Redesigning a minibinder against NinG

The target was the recombination protein NinG from Elizabethkingia.

Target sequence: MPKCRKCGDRFKARFFMQKFCMVNESCISAFIEFTKQEKQKQFQKQCKQDRRSYYAKNKTYTQKVNEVKELAQEYARLRDRDKPCISCRTNHSDIWDGGHYFKAELYRGLILDERNINKQCRRCNRFLGGNEINYRIGLVNRYGEEFVKQLESEANSKRECKWSDEELNQMKAYYKQRIKELKINQ

Starting binder sequence: MNPMERVARLIQEGMFPGISSRQIKLLARFVKRAYTREEETGDSEQAFADFVAAIRRAGIPFDLRGL

In silico complex, binder last:
Amino acid sequence: MPKCRKCGDRFKARFFMQKFCMVNESCISAFIEFTKQEKQKQFQKQCKQDRRSYYAKNKTYTQKVNEVKELAQEYARLRDRDKPCISCRTNHSDIWDGGHYFKAELYRGLILDERNINKQCRRCNRFLGGNEINYRIGLVNRYGEEFVKQLESEANSKRECKWSDEELNQMKAYYKQRIKELKINQ
Amino acid sequence: MNPMERVARLIQEGMFPGISSRQIKLLARFVKRAYTREEETGDSEQAFADFVAAIRRAGIPFDLRGL
């Protein structure tokens, strides 16, 4: 026989999973209060789950851009995996970055452009401000002067940019495919 | 179904929305009364009808959609 959760007395259950004896008013009141609290708890749990589902479906523009940027940086690290740091030419780093030649915060139209992203050691990227002079030298050595001048000629017109969802999805698919191709050829 | 189980299901189904702590104590009194009367008379339907009448007269918030 179960024990009443209010009075502690053992009782014969009259319905499934009965937790309170229902013999006196204090035990009946406890049952009503318990049931009210359980329904409130279930409601709060459901609201928390609904909020999480909402945010998963409603990414901001910044979140969408950052998803593509992470793929572009992954692609650059894989593309350049057998090459040294673009700027200081070290082959040794604890962490490898996809470093931007034109800074992402100043040239928003180039943040997702693969010509603007190369494997770079964390020291050059974070602690040397991108090491821009040596970055340019590295780009010229790797891709030639004309490549770098073309990219530089585009930079001023690409300080501001806003892509549509369709454009971002196309760029995402592009980088995913390029990463897949590089992984197959390993 | 006995009156205790019938009332317990109404409470579990949330048929008393917005009920206050004072009203819960009064509702518990009516539940006990209905149970006692059903055991004394054997008339479950009359005991339940009297219970419903009591909660209506007391102004306890009660949603009748399940009845």

All structures and binding effects here are computed, and only experiments could confirm them.

Round 1. The first swap was R to Q at position 37, in the binder's second helix, where the arginine had no regular contact with the target. Predicted binding was unchanged. The glutamine also stayed clear of NinG, which probably explains why losing the charge mattered little. Nearby, binder Y35 traded its hydrogen bond to target R14 for contact with target M22.

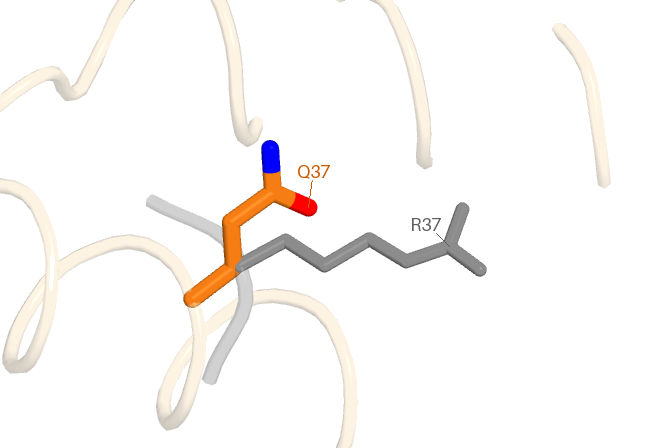
R to Q at position 37, with no target residue near enough to draw; close-ups show the old side chain in gray, the new in orange and target residues in blue. These views use one predicted model apiece and draw its polar contacts as dashes; the discussion ignores those that don't recur across predictions.

Round 2. Also in the second helix, K to L at position 32 replaced a lysine that lay against target N24 and E25. Predicted binding stayed level. Leucine kept both neighbors and added target I28, while binder Y35 shifted as before. The lysine's charge was apparently dispensable.

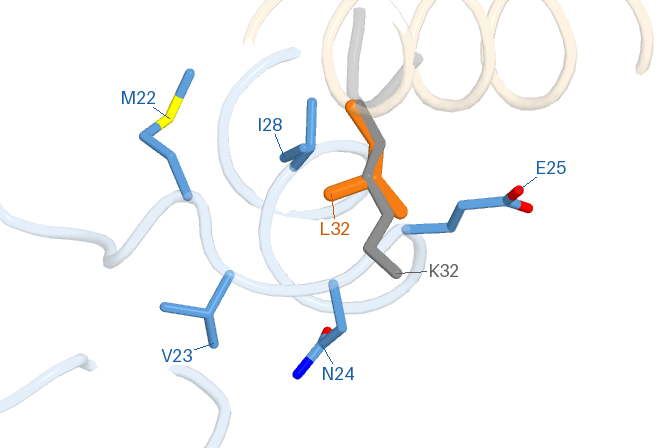
K to L at position 32, with target M22, V23, N24, E25 and I28.

Round 3. Next came P to M at position 17, in the loop between the binder's first two helices, where the proline made no lasting contact with NinG. Predicted binding was unchanged. The methionine found no partner either. Binder F16 met target T35 and binder E38 formed a salt bridge with target R14, to no net benefit.

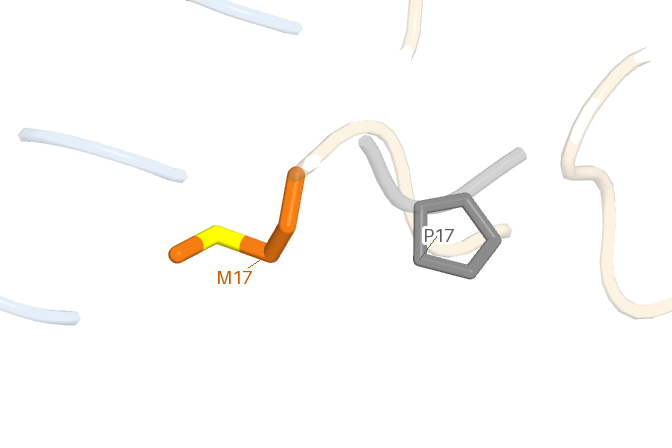
P to M at position 17, with the old binder overlaid on the new pose and no target residue within drawing range.

Round 4. The swap A to F at position 28 involved a second-helix alanine nestled against target I28 and S29. The variant underperformed the parent sequence in silico by a wide margin. It could not be placed reliably on the target, so its contacts were unknown. Most likely, an aromatic ring did not fit in the space a methyl group had filled.

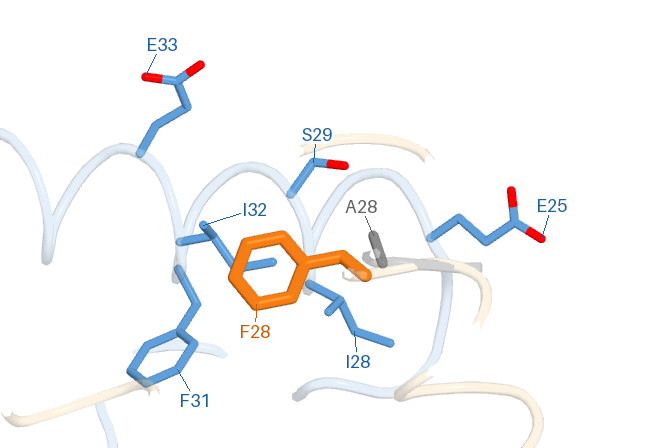
A to F at position 28, overlaid on the parent pose near target I28, S29 and I32.

Round 5. In the first helix, I to L at position 11 altered a side chain resting on target F31 and I32. Predicted binding held steady. Leucine kept both contacts, and its backbone gained a hydrogen bond to target T35. This hydrophobic patch seemed to accept either isomer.

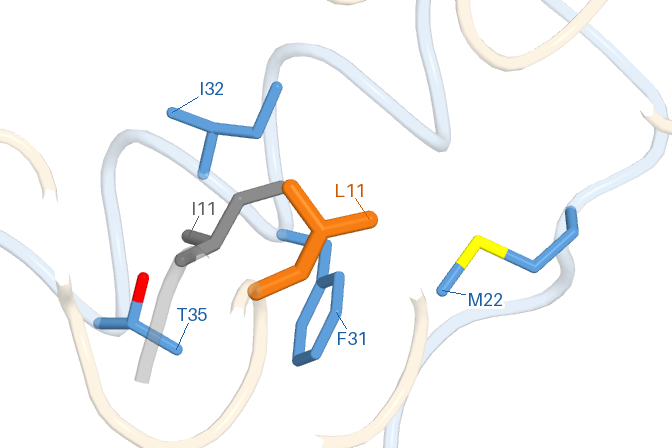
I to L at position 11, with target M22, F31, I32 and T35.

Round 6. Near the start of the second helix, S to Y at position 21 replaced a serine with no consistent target partner. The variant performed like the parent sequence in silico. Tyrosine only grazed target E33, suggesting an open edge with room for a ring but little to bury it against.

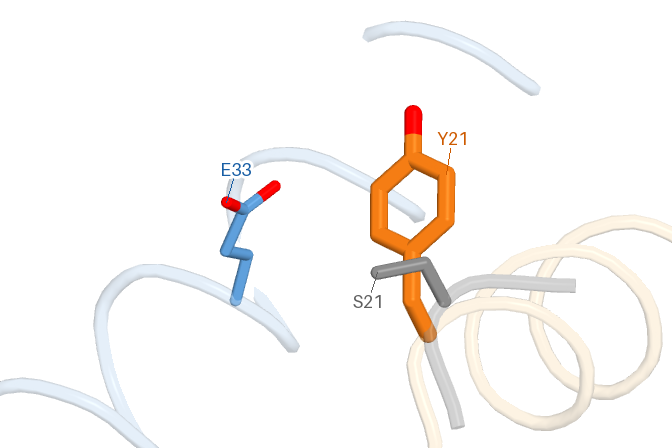
S to Y at position 21, beside target E33.

Round 7. The binder's alanine against target I28 and S29 was swapped again, this time A to M at position 28. Predicted binding was reduced, though less severely than with phenylalanine. Again, no dependable bound arrangement emerged. Methionine is more flexible than phenylalanine, but both results pointed to a site with room for only a small side chain.

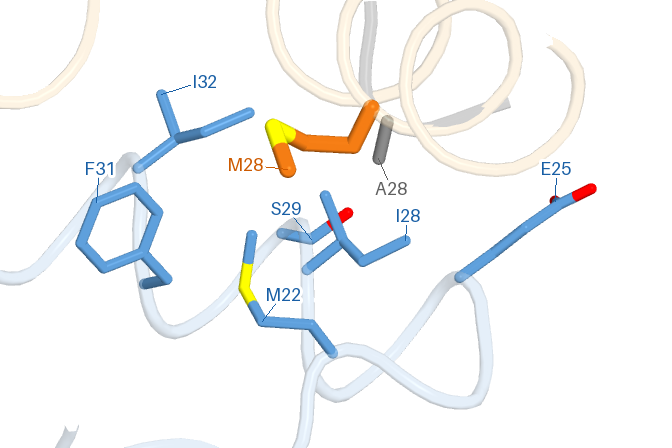
A to M at position 28, overlaid on the parent pose near target E25, I28, S29 and I32.

Round 8. The swap I to F at position 24 changed a second-helix residue that leaned on target S29 and I32. Predicted binding was unchanged. The ring retained both partners, and binder Y35 and E38 picked up target M22 and R14, respectively. However, binder A28 lost its contacts and binder I19 lost its backbone hydrogen bond to target K36. The extra bulk seemed to be absorbed by a rearrangement whose gains and losses canceled.

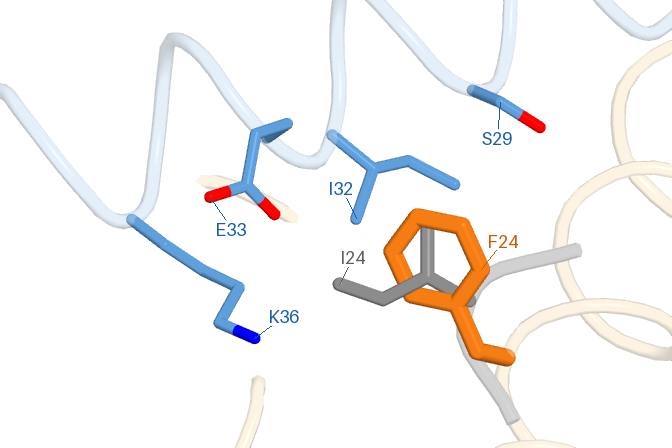
I to F at position 24, with target S29, I32, E33 and K36.

Round 9. Farther along that helix, Y to E at position 35 replaced a tyrosine that lay against target R14 and hydrogen-bonded to it. Predicted binding neither rose nor fell. Glutamate formed a salt bridge with the same arginine, apparently an even trade. Such ion pairs often add little when water competes for both charges.

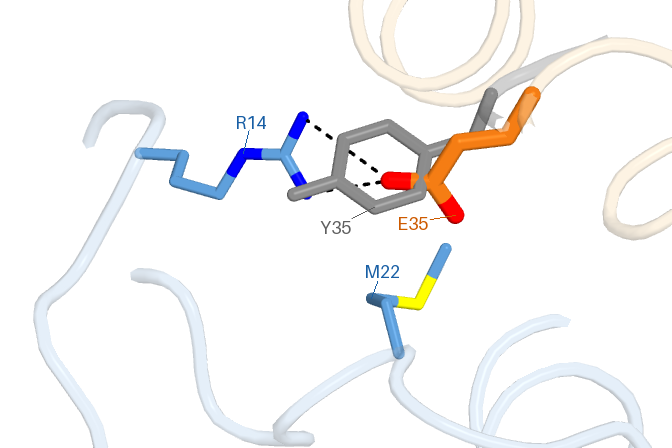
Y to E at position 35, with target R14 and M22.

Round 10. In a loop near the binder's C terminus, I to L at position 60 changed a residue with no sustained target contact. Predicted binding was greatly improved, and this variant became the parent sequence. The leucine itself stayed away from NinG, but the loop between the first two helices engaged more closely. Binder M15 gained a backbone hydrogen bond to target K39, binder P17 settled against that lysine, and binder I19 against target K36. Altered packing within the binder may have repositioned this loop, although the contacts did not reveal how.

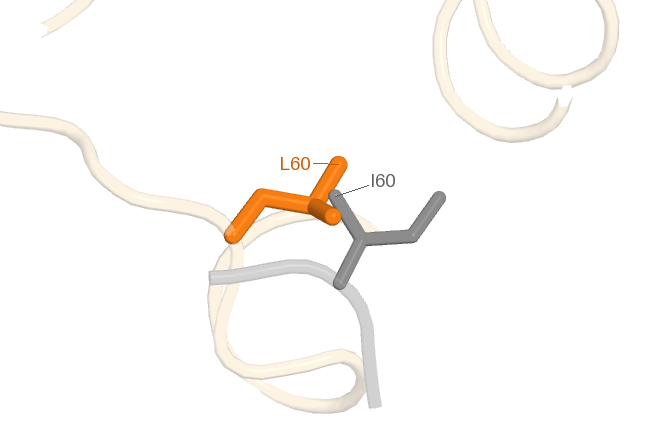
I to L at position 60, with no target residue close enough to show.

Round 11. In the first helix, Q to L at position 12 replaced a glutamine that rested on target F31 and hydrogen-bonded through its backbone to target K39. Predicted binding was sharply reduced. No trustworthy model of the complex was obtained, leaving the cause uncertain. Leucine has the same backbone, so its earlier branching or its lack of a polar tip was the likelier problem.

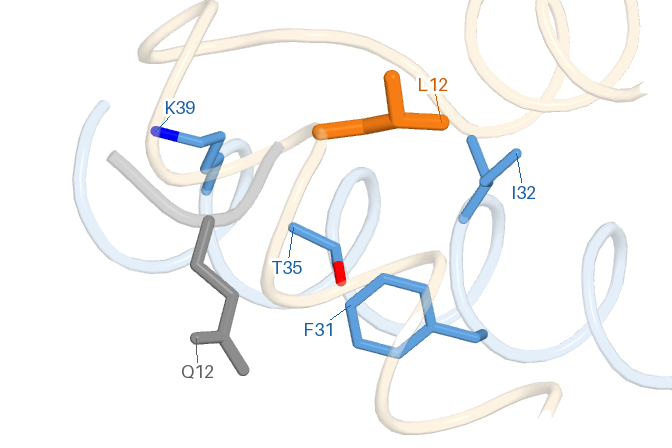
Q to L at position 12, overlaid on the parent pose with target F31, I32, T35 and K39.

Round 12. The swap S to D at position 21 revisited the binder's serine, which still had no regular partner on NinG. Predicted binding was unchanged. Aspartate sat close to the like charge of target E33 without an evident penalty. As with tyrosine, exposure to solvent could explain the tolerance.

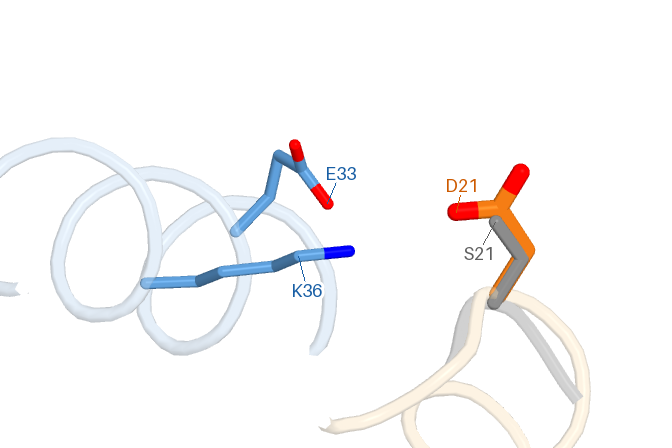
S to D at position 21, near target E33 and K36.

Round 13. Then came Q to E at position 12, the binder glutamine with the F31 contact and the backbone bond to K39 on the target. This variant matched the parent sequence in silico. Glutamate preserved both interactions. Taken with the leucine result, this suggested that the site needed a glutamine-like shape or polarity, with or without a negative charge.

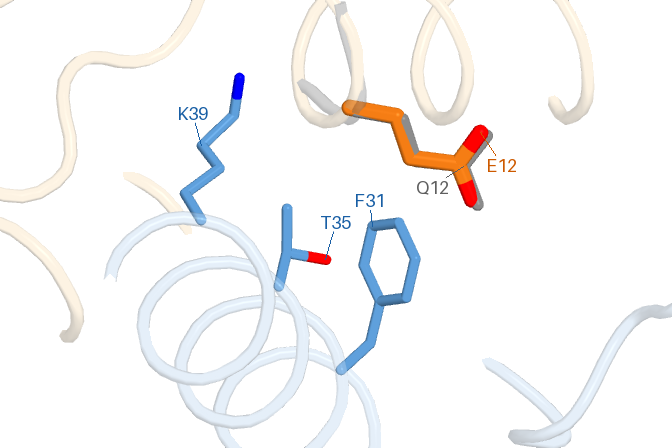
Q to E at position 13 minus one, that is, position 12, with target F31, T35 and K39.

Round 14. The loop swap P to M at position 17 was repeated, now on a parent sequence carrying L60, in which the proline touched target K39 and Q40. Predicted binding was improved, and the swap was carried forward. Methionine kept both contacts and reached target F43, an aromatic partner well suited to its long, nonpolar side chain. The same swap had been neutral in round 3, so it probably helped only once the loop lay close to the target.

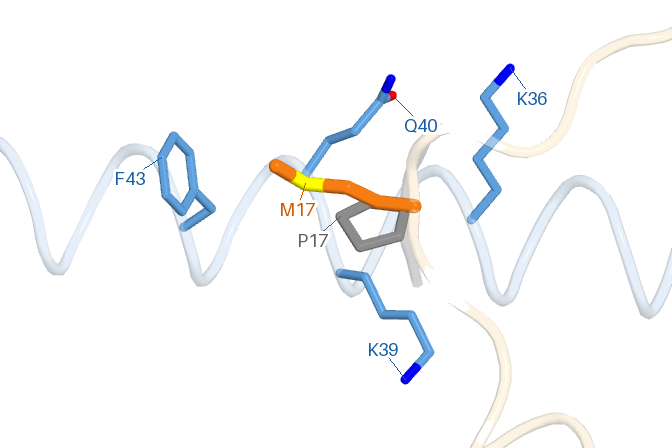
P to M at position 17, with target K36, K39, Q40 and F43.

Round 15. In the second helix, L to Y at position 27 replaced a leucine seated against target I32. The variant heavily underperformed the parent sequence in silico. Tyrosine made only glancing contact with that isoleucine. Binder Y35 gained contact with target R14, but binder N2 lost its hydrogen bond to the R14 backbone, and binder M4 left target R14 and F15. The larger, partly polar side chain may have disturbed the seating of both helices.

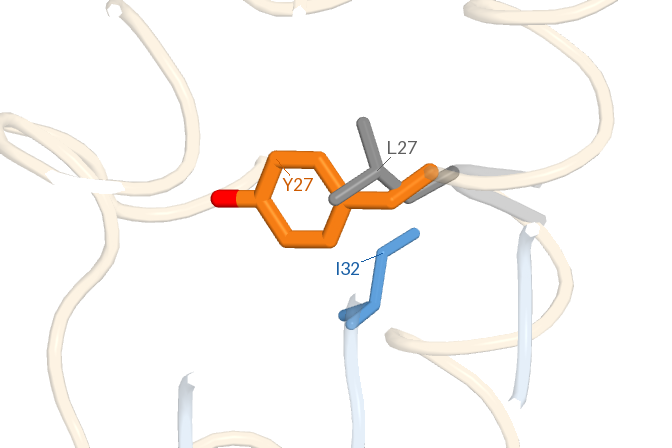
L to Y at position 27, beside target I32.

Round 16. The swap Y to L at position 35 replaced a binder tyrosine that, in this parent sequence, rested on target M22. The variant outperformed its parent in silico and took its place. Leucine only brushed M22, so the contacts did not explain the gain. It may have stabilized the binder's helix, though glutamate, also a good helix former, had been neutral in an earlier background.

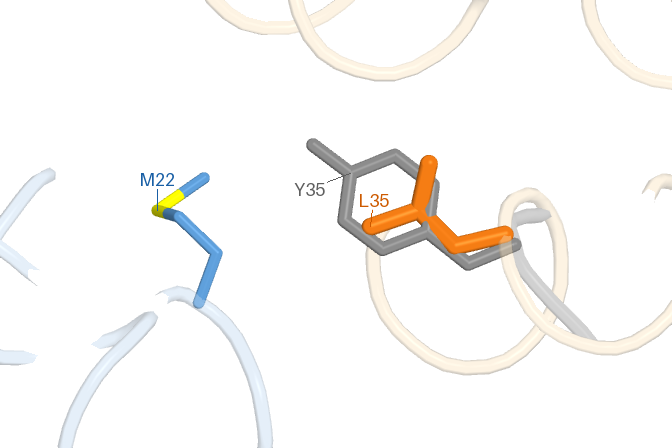
Y to L at position 35, beside target M22.

Round 17. Early in the second helix, R to S at position 22 replaced an arginine that did not regularly touch NinG. Predicted binding was unchanged, and the parent sequence was kept. Serine made no lasting contact either, consistent with a position outside the interface.

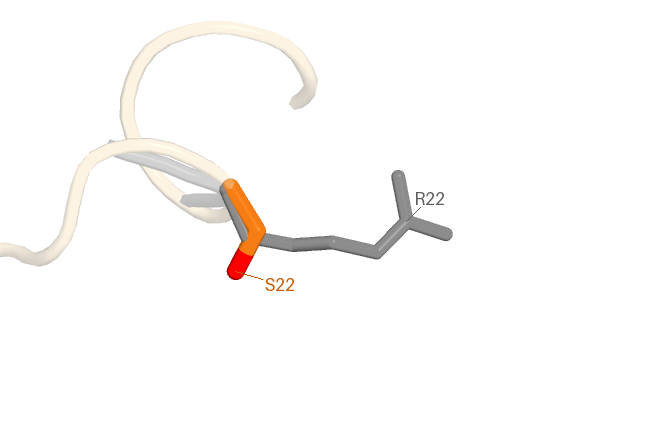
R to S at position 22, with no target residue near enough to appear.

The best design combined I to L at position 60, P to M at position 17 and Y to L at position 35. It far outperformed the starting binder in silico, and its interface was modeled with confidence.

Final binder sequence: MNPMERVARLIQEGMFMGISSRQIKLLARFVKRALTREEETGDSEQAFADFVAAIRRAGLPFDLRGL

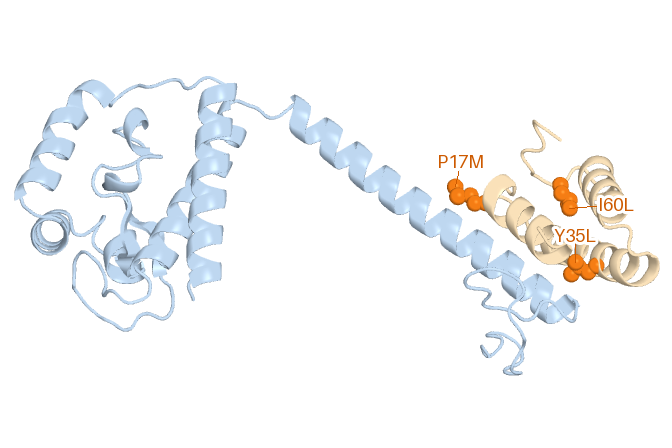
The final complex, with the target in pale blue, the binder in pale orange and side chains that differ from the start as orange spheres.

The predictions favored a binder that covered the hydrophobic patch formed by target I28, F31 and I32, using nonpolar side chains at binder positions 8, 11, 24, 27, 28 and 31. Position 11 accepted isoleucine or leucine, and position 24 isoleucine or phenylalanine. The fit looked stricter at position 28, which favored small alanine, and at position 27, which favored leucine. Position 12, beside target F31, suited glutamine or glutamate.

On one side of that patch, binder N2, M4 and E5 engaged the target loop around R14 and F15. On the other, the predictions favored a closely seated binder loop, with M15 and I19 bonding through their backbones to target K39 and K36, and M17 reaching target F43. Leucine was preferred at positions 60 and 35 despite little or no direct contact, while the swaps at 21, 22, 32 and 37 made no appreciable difference. The choices the predictions argued against were bulk at position 28, tyrosine at 27 and leucine at 12.